Q: What kind of surface does this minibinder cover on its target, a cyclophilin-like domain-containing protein from Methanobrevibacter?

The target sequence, possibly one domain of the protein, is MKFKITINDNEYHADMVDCDLVNQIADMCPFEVTFKQHRNQEYFTKLPSQANDDGCPLTTTILKNKLYYYQQWNAFVIVYEDTNVSPYELTYVGEFDEDVSEYLQEAGRNIFVEMDAE

The starting design, 66 residues long, is GRNRVDFTLEEDLQYAENMIRYSRDNFEELLRENGGRATAEEIRRFEEAYATAVRARAETLAKMAQ

Co-folded model of the target and the binder:
Amino acid sequence: MKFKITINDNEYHADMVDCDLVNQIADMCPFEVTFKQHRNQEYFTKLPSQANDDGCPLTTTILKNKLYYYQQWNAFVIVYEDTNVSPYELTYVGEFDEDVSEYLQEAGRNIFVEMDAE
Amino acid sequence: GRNRVDFTLEEDLQYAENMIRYSRDNFEELLRENGGRATAEEIRRFEEAYATAVRARAETLAKMAQ
């Protein structure tokens, strides 16, 4: 499954994991949301509806150009710098099909994002 | 790009404090949207996020005191 993720008028595409969690997120699309920058490594936002990642593998290592879900905040996370966020555990949900990390390093504290499942 | 991130104890403390604040703010917003109510699952998610962040803060403070 592919998502179209438009960030401040720049159109990107992501290859999403084939799983129930991603299907739940896809059912919320299309939506528009502002992501907030955190710790110079990630942008996050709360999803418009509750999703569930029960039974999904969890990781504390998050990698640039990859997308994650943090169940406890119901949050979708875009990562632009490799890091470990122990003890916080996230589920991998997808990956951009190109390098967006250089843009995101300079995009500021907030980015305006349009999410659409294709 | 850059793959190495060194965080000081002060930065880790701020991260944990941010996680506490965002968890509380997200839950308060959820309550406002639902007339002061939350499901058992929503309460559980909040409690887990909050407890994890509080523990991380306490552990970081303990390291700073060494």

A: The surface is built from strands, loops and a short helical stretch. It carries several aromatic side chains, including tyrosines and a tryptophan, among polar and charged neighbours. All the structures and binding effects discussed here are computed predictions, not measurements.

Q: Take the best design so far as the reference for each variant, beginning with the starting design. What does Tyr22Glu do in the binder's first helix?

A: It is predicted to be harmful. A broad aromatic ring gives way to a flexible, negatively charged side chain. Neither version can be placed reliably on the target, so no particular contact explains the result. Tyr22 stays.

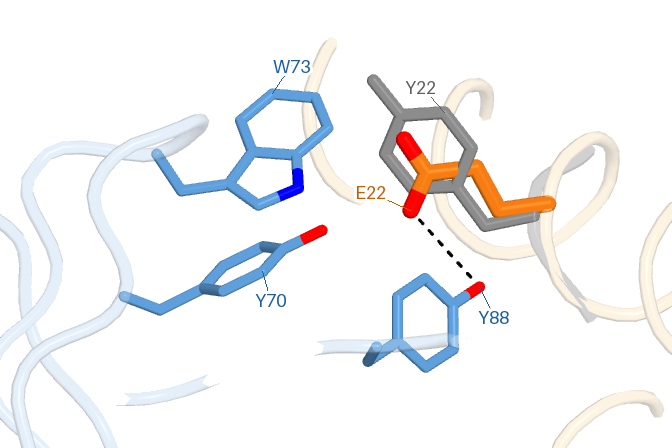
Tyr22Glu near target Tyr70, Trp73 and Tyr88, with the old binder laid onto the new pose, the old side chain gray, the new one orange and target residues blue. Each close-up shows one of several predicted models, with close polar atoms joined by dashes; the text goes by what most predictions agree on, which may be fewer bonds.

Q: And Arg45Thr, in the second helix?

A: Predicted affinity is lower. Threonine lacks arginine's reach and positive charge, and its branched side chain is less suited to a helix. Either difference could matter, but the binding mode is uncertain before and after. Arg45 is retained.

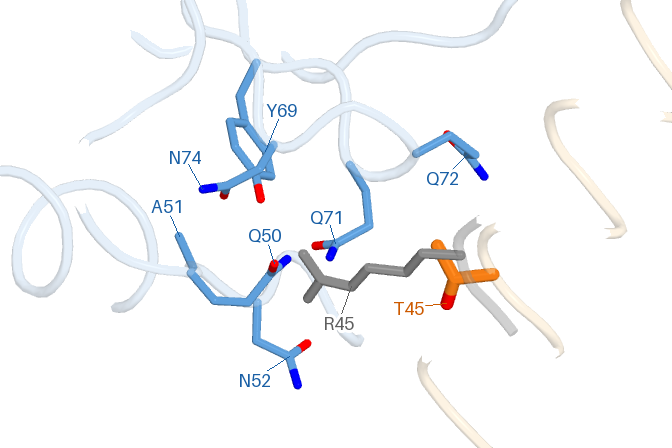
Arg45Thr with nearby target residues, including Gln50, Tyr69, Gln71 and Gln72.

Q: What about Asp12Tyr, in the first helix?

A: This variant is expected to be a weaker binder and is set aside. It trades a small acid for a large aromatic group, yet the binder still has no dependable placement from which to read a cause.

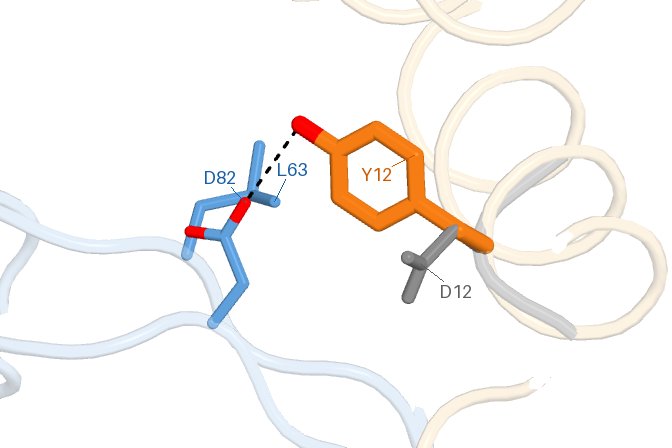
Asp12Tyr near target Leu63 and Asp82, with the old binder laid onto the new pose.

Q: How does Thr52Met fare?

A: It is predicted to destabilize the complex. Methionine puts a longer, more hydrophobic side chain on the second helix, but what either residue touches is unresolved. The starting design remains the reference.

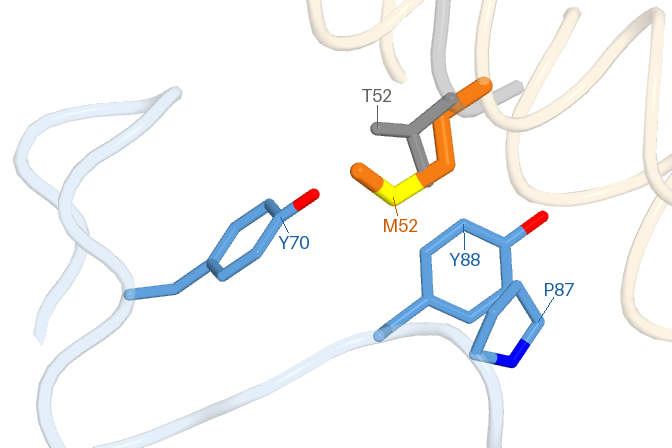
Thr52Met beside target Tyr70, Pro87 and Tyr88.

Q: What happens with Val5Ser, in the loop near the binder's amino terminus?

A: Predicted affinity is higher, and this variant becomes the reference. The binder now takes up a defined position, although Ser5 itself makes no consistent contact with the target. A small polar residue may suit this loop better than hydrophobic valine, but the contacts do not explain the gain.

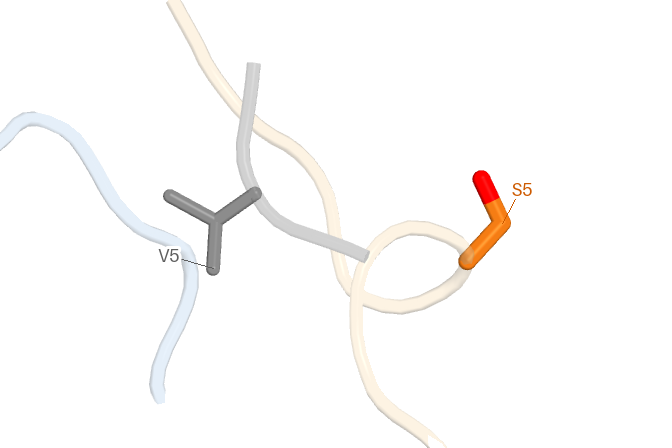
Val5Ser, with the old binder laid onto the new pose and no target residue close enough to draw.

Q: With Ser5 in place, what comes of Met19Leu+Ala53Trp?

A: The pair is predicted to be very harmful. In the reference, Met19 on the first helix nestles against target His38, Tyr70, Trp73 and Tyr88, while Ala53 on the second just grazes Tyr88. The variant loses that defined placement. Branched leucine may fit the rings poorly, or bulky tryptophan may crowd them; this variant cannot separate the two. Neither is kept.

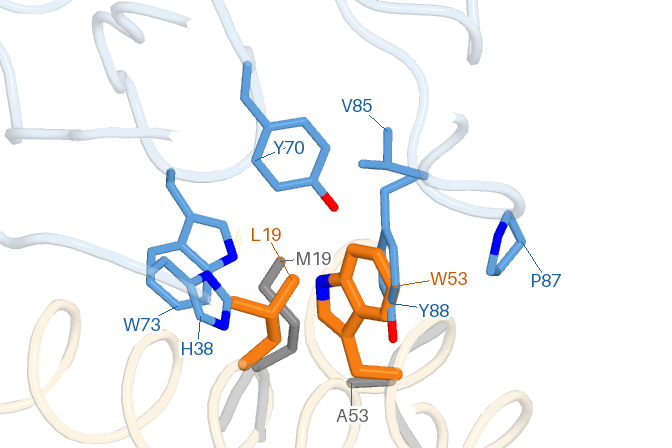
Met19Leu+Ala53Trp laid onto the earlier pose, near target residues including His38, Tyr70, Trp73 and Tyr88.

Q: What does reversing a charge with Arg4Glu do?

A: It is predicted to be harmless, with no real gain. Arg4, in the binder's loop, only brushes target Asn84 and Ser86, and glutamate finds no lasting partner. Those light contacts seem to contribute little. The reference keeps Arg4.

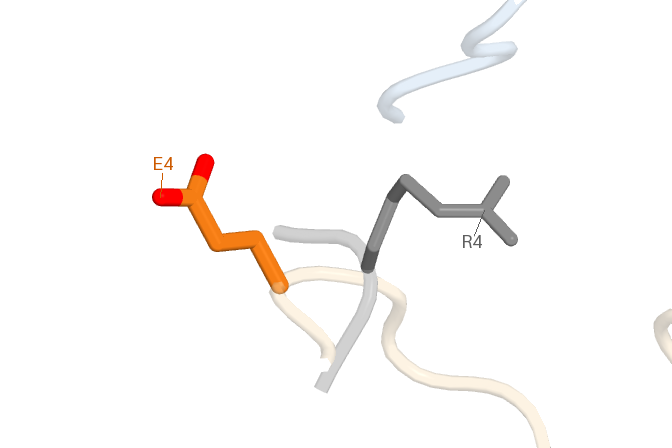
Arg4Glu, with the old binder laid onto the new pose and no target residue near enough to show.

Q: And Ser23Met, in the first helix?

A: The variant is expected to be a weaker binder. Ser23 lightly touches target Trp73, and with methionine the binder's position becomes uncertain. Methionine often sits well against aromatic rings, but there may be too little room for it here. Ser23 stays.

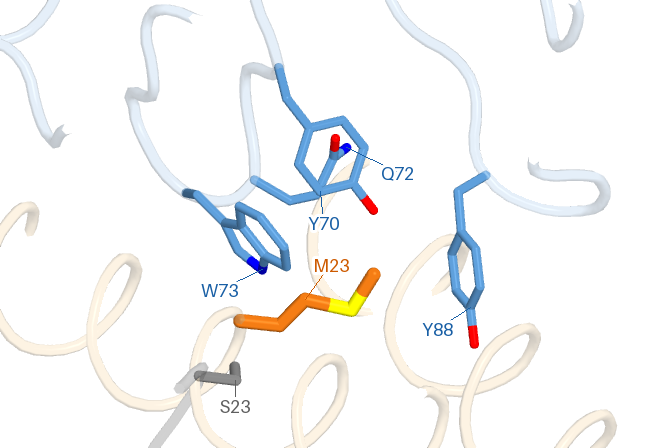
Ser23Met beside target Tyr70, Gln72, Trp73 and Tyr88.

Q: How does Asn18Asp, on the same helix, compare?

A: It is predicted to stabilize the complex and is carried forward. Asn18 makes only glancing contact with target His38 and Trp73, whereas Asp18 rests against His38. Aspartate is about the same size but negatively charged, which plausibly suits a patch containing target His38 and Arg39. The gain comes despite the loss of a hydrogen bond from binder Tyr15 to target Glu42.

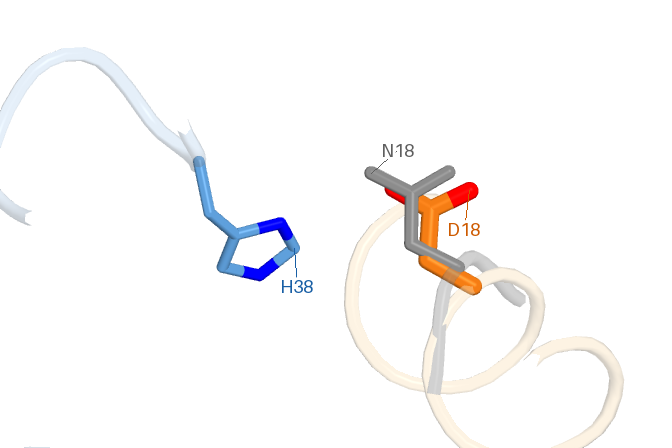
Asn18Asp beside target His38.

Q: What is the effect of Tyr15Phe+Asn26Asp?

A: Predicted affinity is lower, so the reference stands. Both positions are on the first helix: Tyr15 lies against target His38, Arg39 and Tyr88, and Asn26 skims Trp73. With the hydroxyl removed from one and a charge added to the other, no reliable binding mode emerges. Either substitution, or both, could be responsible.

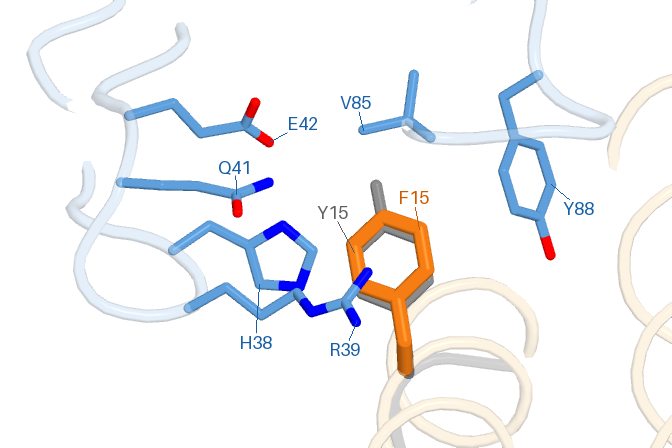
Tyr15Phe among target residues including His38, Arg39, Glu42 and Tyr88.

Q: What about removing a side chain with Phe7Gly?

A: Predicted affinity is essentially unchanged. Phe7, in the binder's loop, leans on target Arg39, and glycine keeps no regular contact. A ring against an arginine can be favorable, but this one appears dispensable. With nothing gained, Phe7 remains.

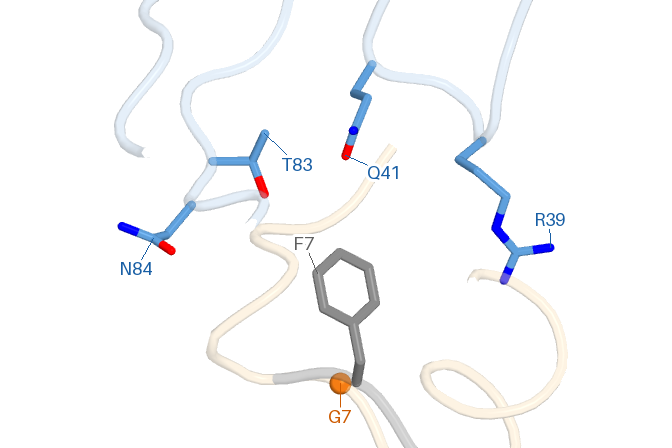
Phe7Gly near target Arg39, Gln41, Thr83 and Asn84.

Q: How does Tyr15His+Tyr22Asp turn out?

A: This variant is expected to be a much stronger binder, and it becomes the reference. At position 15, tyrosine's contacts with target His38, Arg39 and Tyr88 give way to histidine's with Arg39, Val85 and Tyr88. Further along the first helix, Tyr22 lies against target Phe44 and Trp73; Asp22 keeps the Trp73 contact and hydrogen bonds to His38.

Other contacts shift too. Binder Asp18 gains a salt bridge with target Arg39, binder Glu29 gains one with target Lys36, and binder Arg45 forms a hydrogen bond to target Tyr69. Meanwhile, Arg39 loses its contact with binder Phe7 and its salt bridge with binder Asp12.

Two smaller side chains may let the helices settle where these polar partners meet, though neither substitution can be credited alone. The predicted harm from Tyr22Glu in the starting design suggests that negative charge at 22 is not enough: side-chain length or the accompanying substitutions may matter.

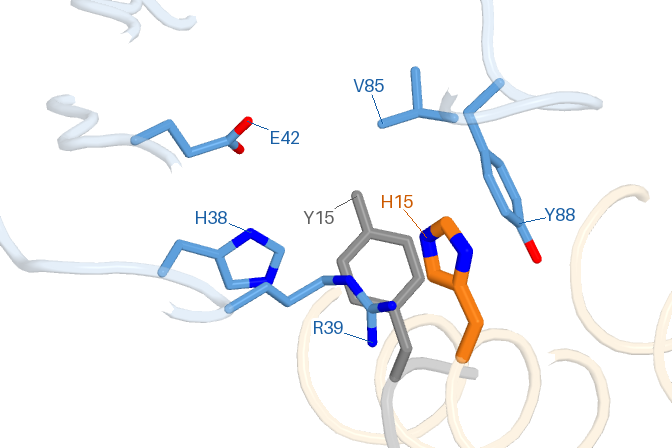
Tyr15His with target His38, Arg39, Glu42, Val85 and Tyr88.

Q: What does Met19Leu do by itself in this reference?

A: It is predicted to destabilize the complex severely. Met19 fits against target Tyr70, Trp73 and Tyr88, and with leucine the binder has no clear placement. Both are hydrophobic, so the likely difference is shape: methionine's flexible, unbranched chain and polarizable sulfur can adapt to a cluster of rings. Leucine could therefore account for the earlier Met19Leu+Ala53Trp result, although the effect of Trp53 remains unknown. Met19 is kept.

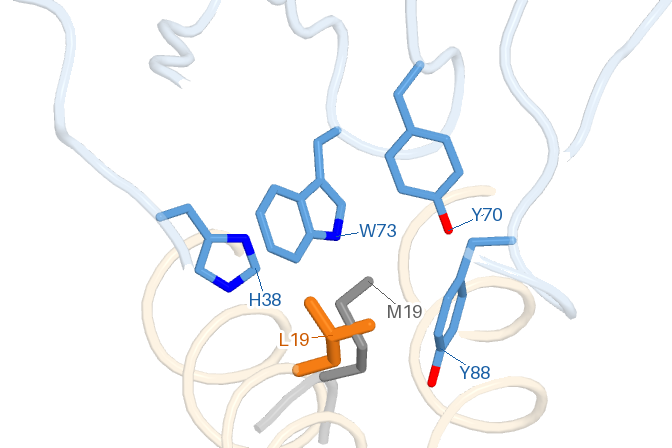
Met19Leu beside target His38, Tyr70, Trp73 and Tyr88.

Q: And Glu42Asn, in the binder's second helix?

A: Predicted affinity is far lower. Binder Glu42 has only a marginal contact with target Gln50. Asn42 hydrogen bonds to target Asp54, but the whole binder sits differently, so that bond is not simply an addition to the existing interface. The old contact is too slight to explain so large a loss. Glu42 stays.

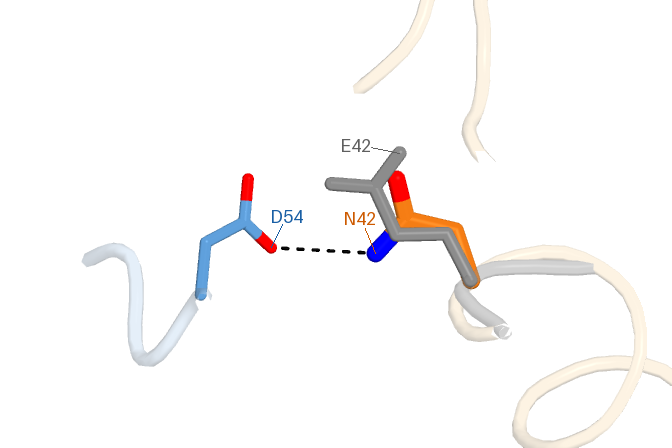
Glu42Asn near target Asp54, with the old binder laid onto the new pose.

Q: What follows from His15Val?

A: The variant is expected to be a much weaker binder and is dropped. His15 sits against target Arg39, Val85 and Tyr88, whereas valine leaves the binding mode unresolved. Valine is short, nonpolar and less favorable in a helix, and it probably cannot span those neighbours as a flat ring does.

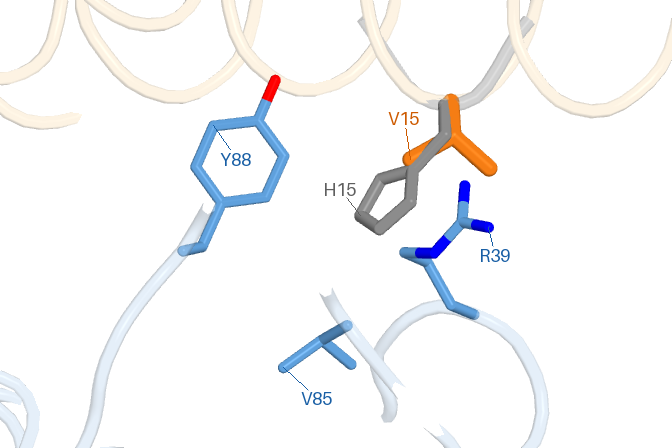
His15Val laid onto the earlier pose, beside target Arg39, Val85 and Tyr88.

Q: How does Glu41Ser+Phe46Leu fare?

A: Together they are predicted to be very harmful, and neither is adopted. On the second helix, Glu41 rests against target Gln50, a contact the shorter serine does not maintain. Phe46 grazes target Gln72, and Leu46 touches Gln72 and Trp73 just as lightly. Binder Asp18 and Glu29 also lose their salt bridges to target Arg39 and Lys36, and binder Arg45 loses its hydrogen bond to target Tyr69. This suggests a disturbance in how both helices sit, though it cannot be assigned to either substitution.

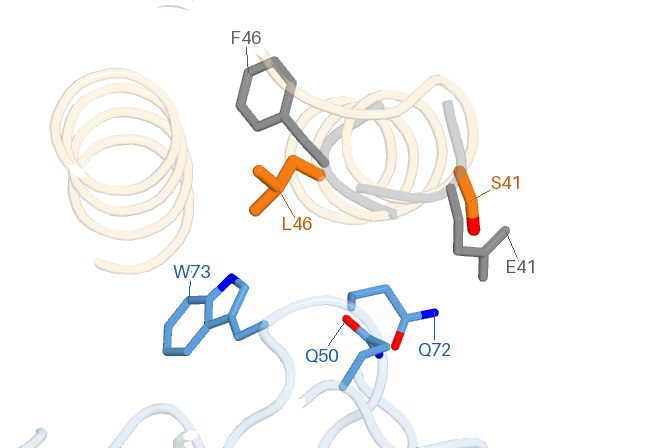
Glu41Ser+Phe46Leu near target Gln50, Gln72 and Trp73.

Q: Which design comes out best overall?

A: The one carrying Val5Ser+Tyr15His+Asn18Asp+Tyr22Asp. Its predicted affinity is far higher than that of the starting design, and its interface is modelled with confidence.

Its sequence is GRNRSDFTLEEDLQHAEDMIRDSRDNFEELLRENGGRATAEEIRRFEEAYATAVRARAETLAKMAQ

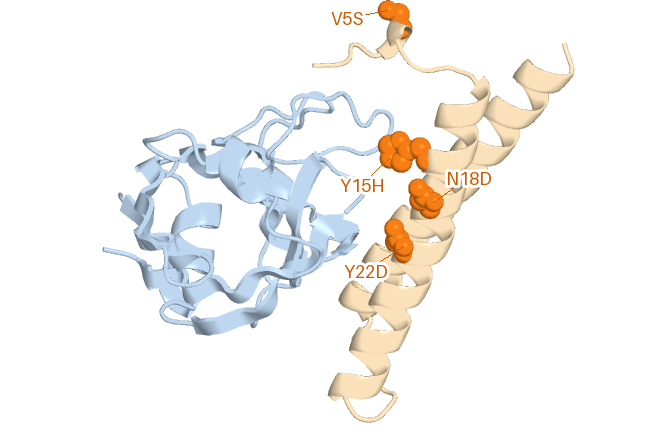
The whole final complex, with the target pale blue, the binder pale orange and the side chains that differ from the start as orange spheres.

Q: What does this target want from a binder?

A: The predictions favor a first helix with flexible methionine at 19 against target Tyr70, Trp73 and Tyr88, surrounded by compact polar residues. These are histidine at 15 against target Arg39, Val85 and Tyr88, aspartate at 18 paired with Arg39, aspartate at 22 bonded to His38, and serine at 23 bonded to Trp73. Further along, binder Glu29 and Glu33 form salt bridges with target Lys36 and Lys46.

On the second helix, they favor a long arginine at 45, which hydrogen bonds to target Tyr69 and the backbone of Ala51 and Gln71, along with glutamates at 41 and 42 near target Gln50. The binder's small Ala49 meets target Gln72, while its Thr52, Ala53 and Ala56 cover target Pro87 and Tyr88. In the binder's loop, serine is preferred to valine at 5, and positions 4 and 7 appear more tolerant.

The predictions argue against leucine at 19, valine at 15, methionine at 23, asparagine at 42 and the Glu41Ser+Phe46Leu pair. Overall, they favor close fit and matched polar partners around the target's aromatic cluster over extra hydrophobic bulk.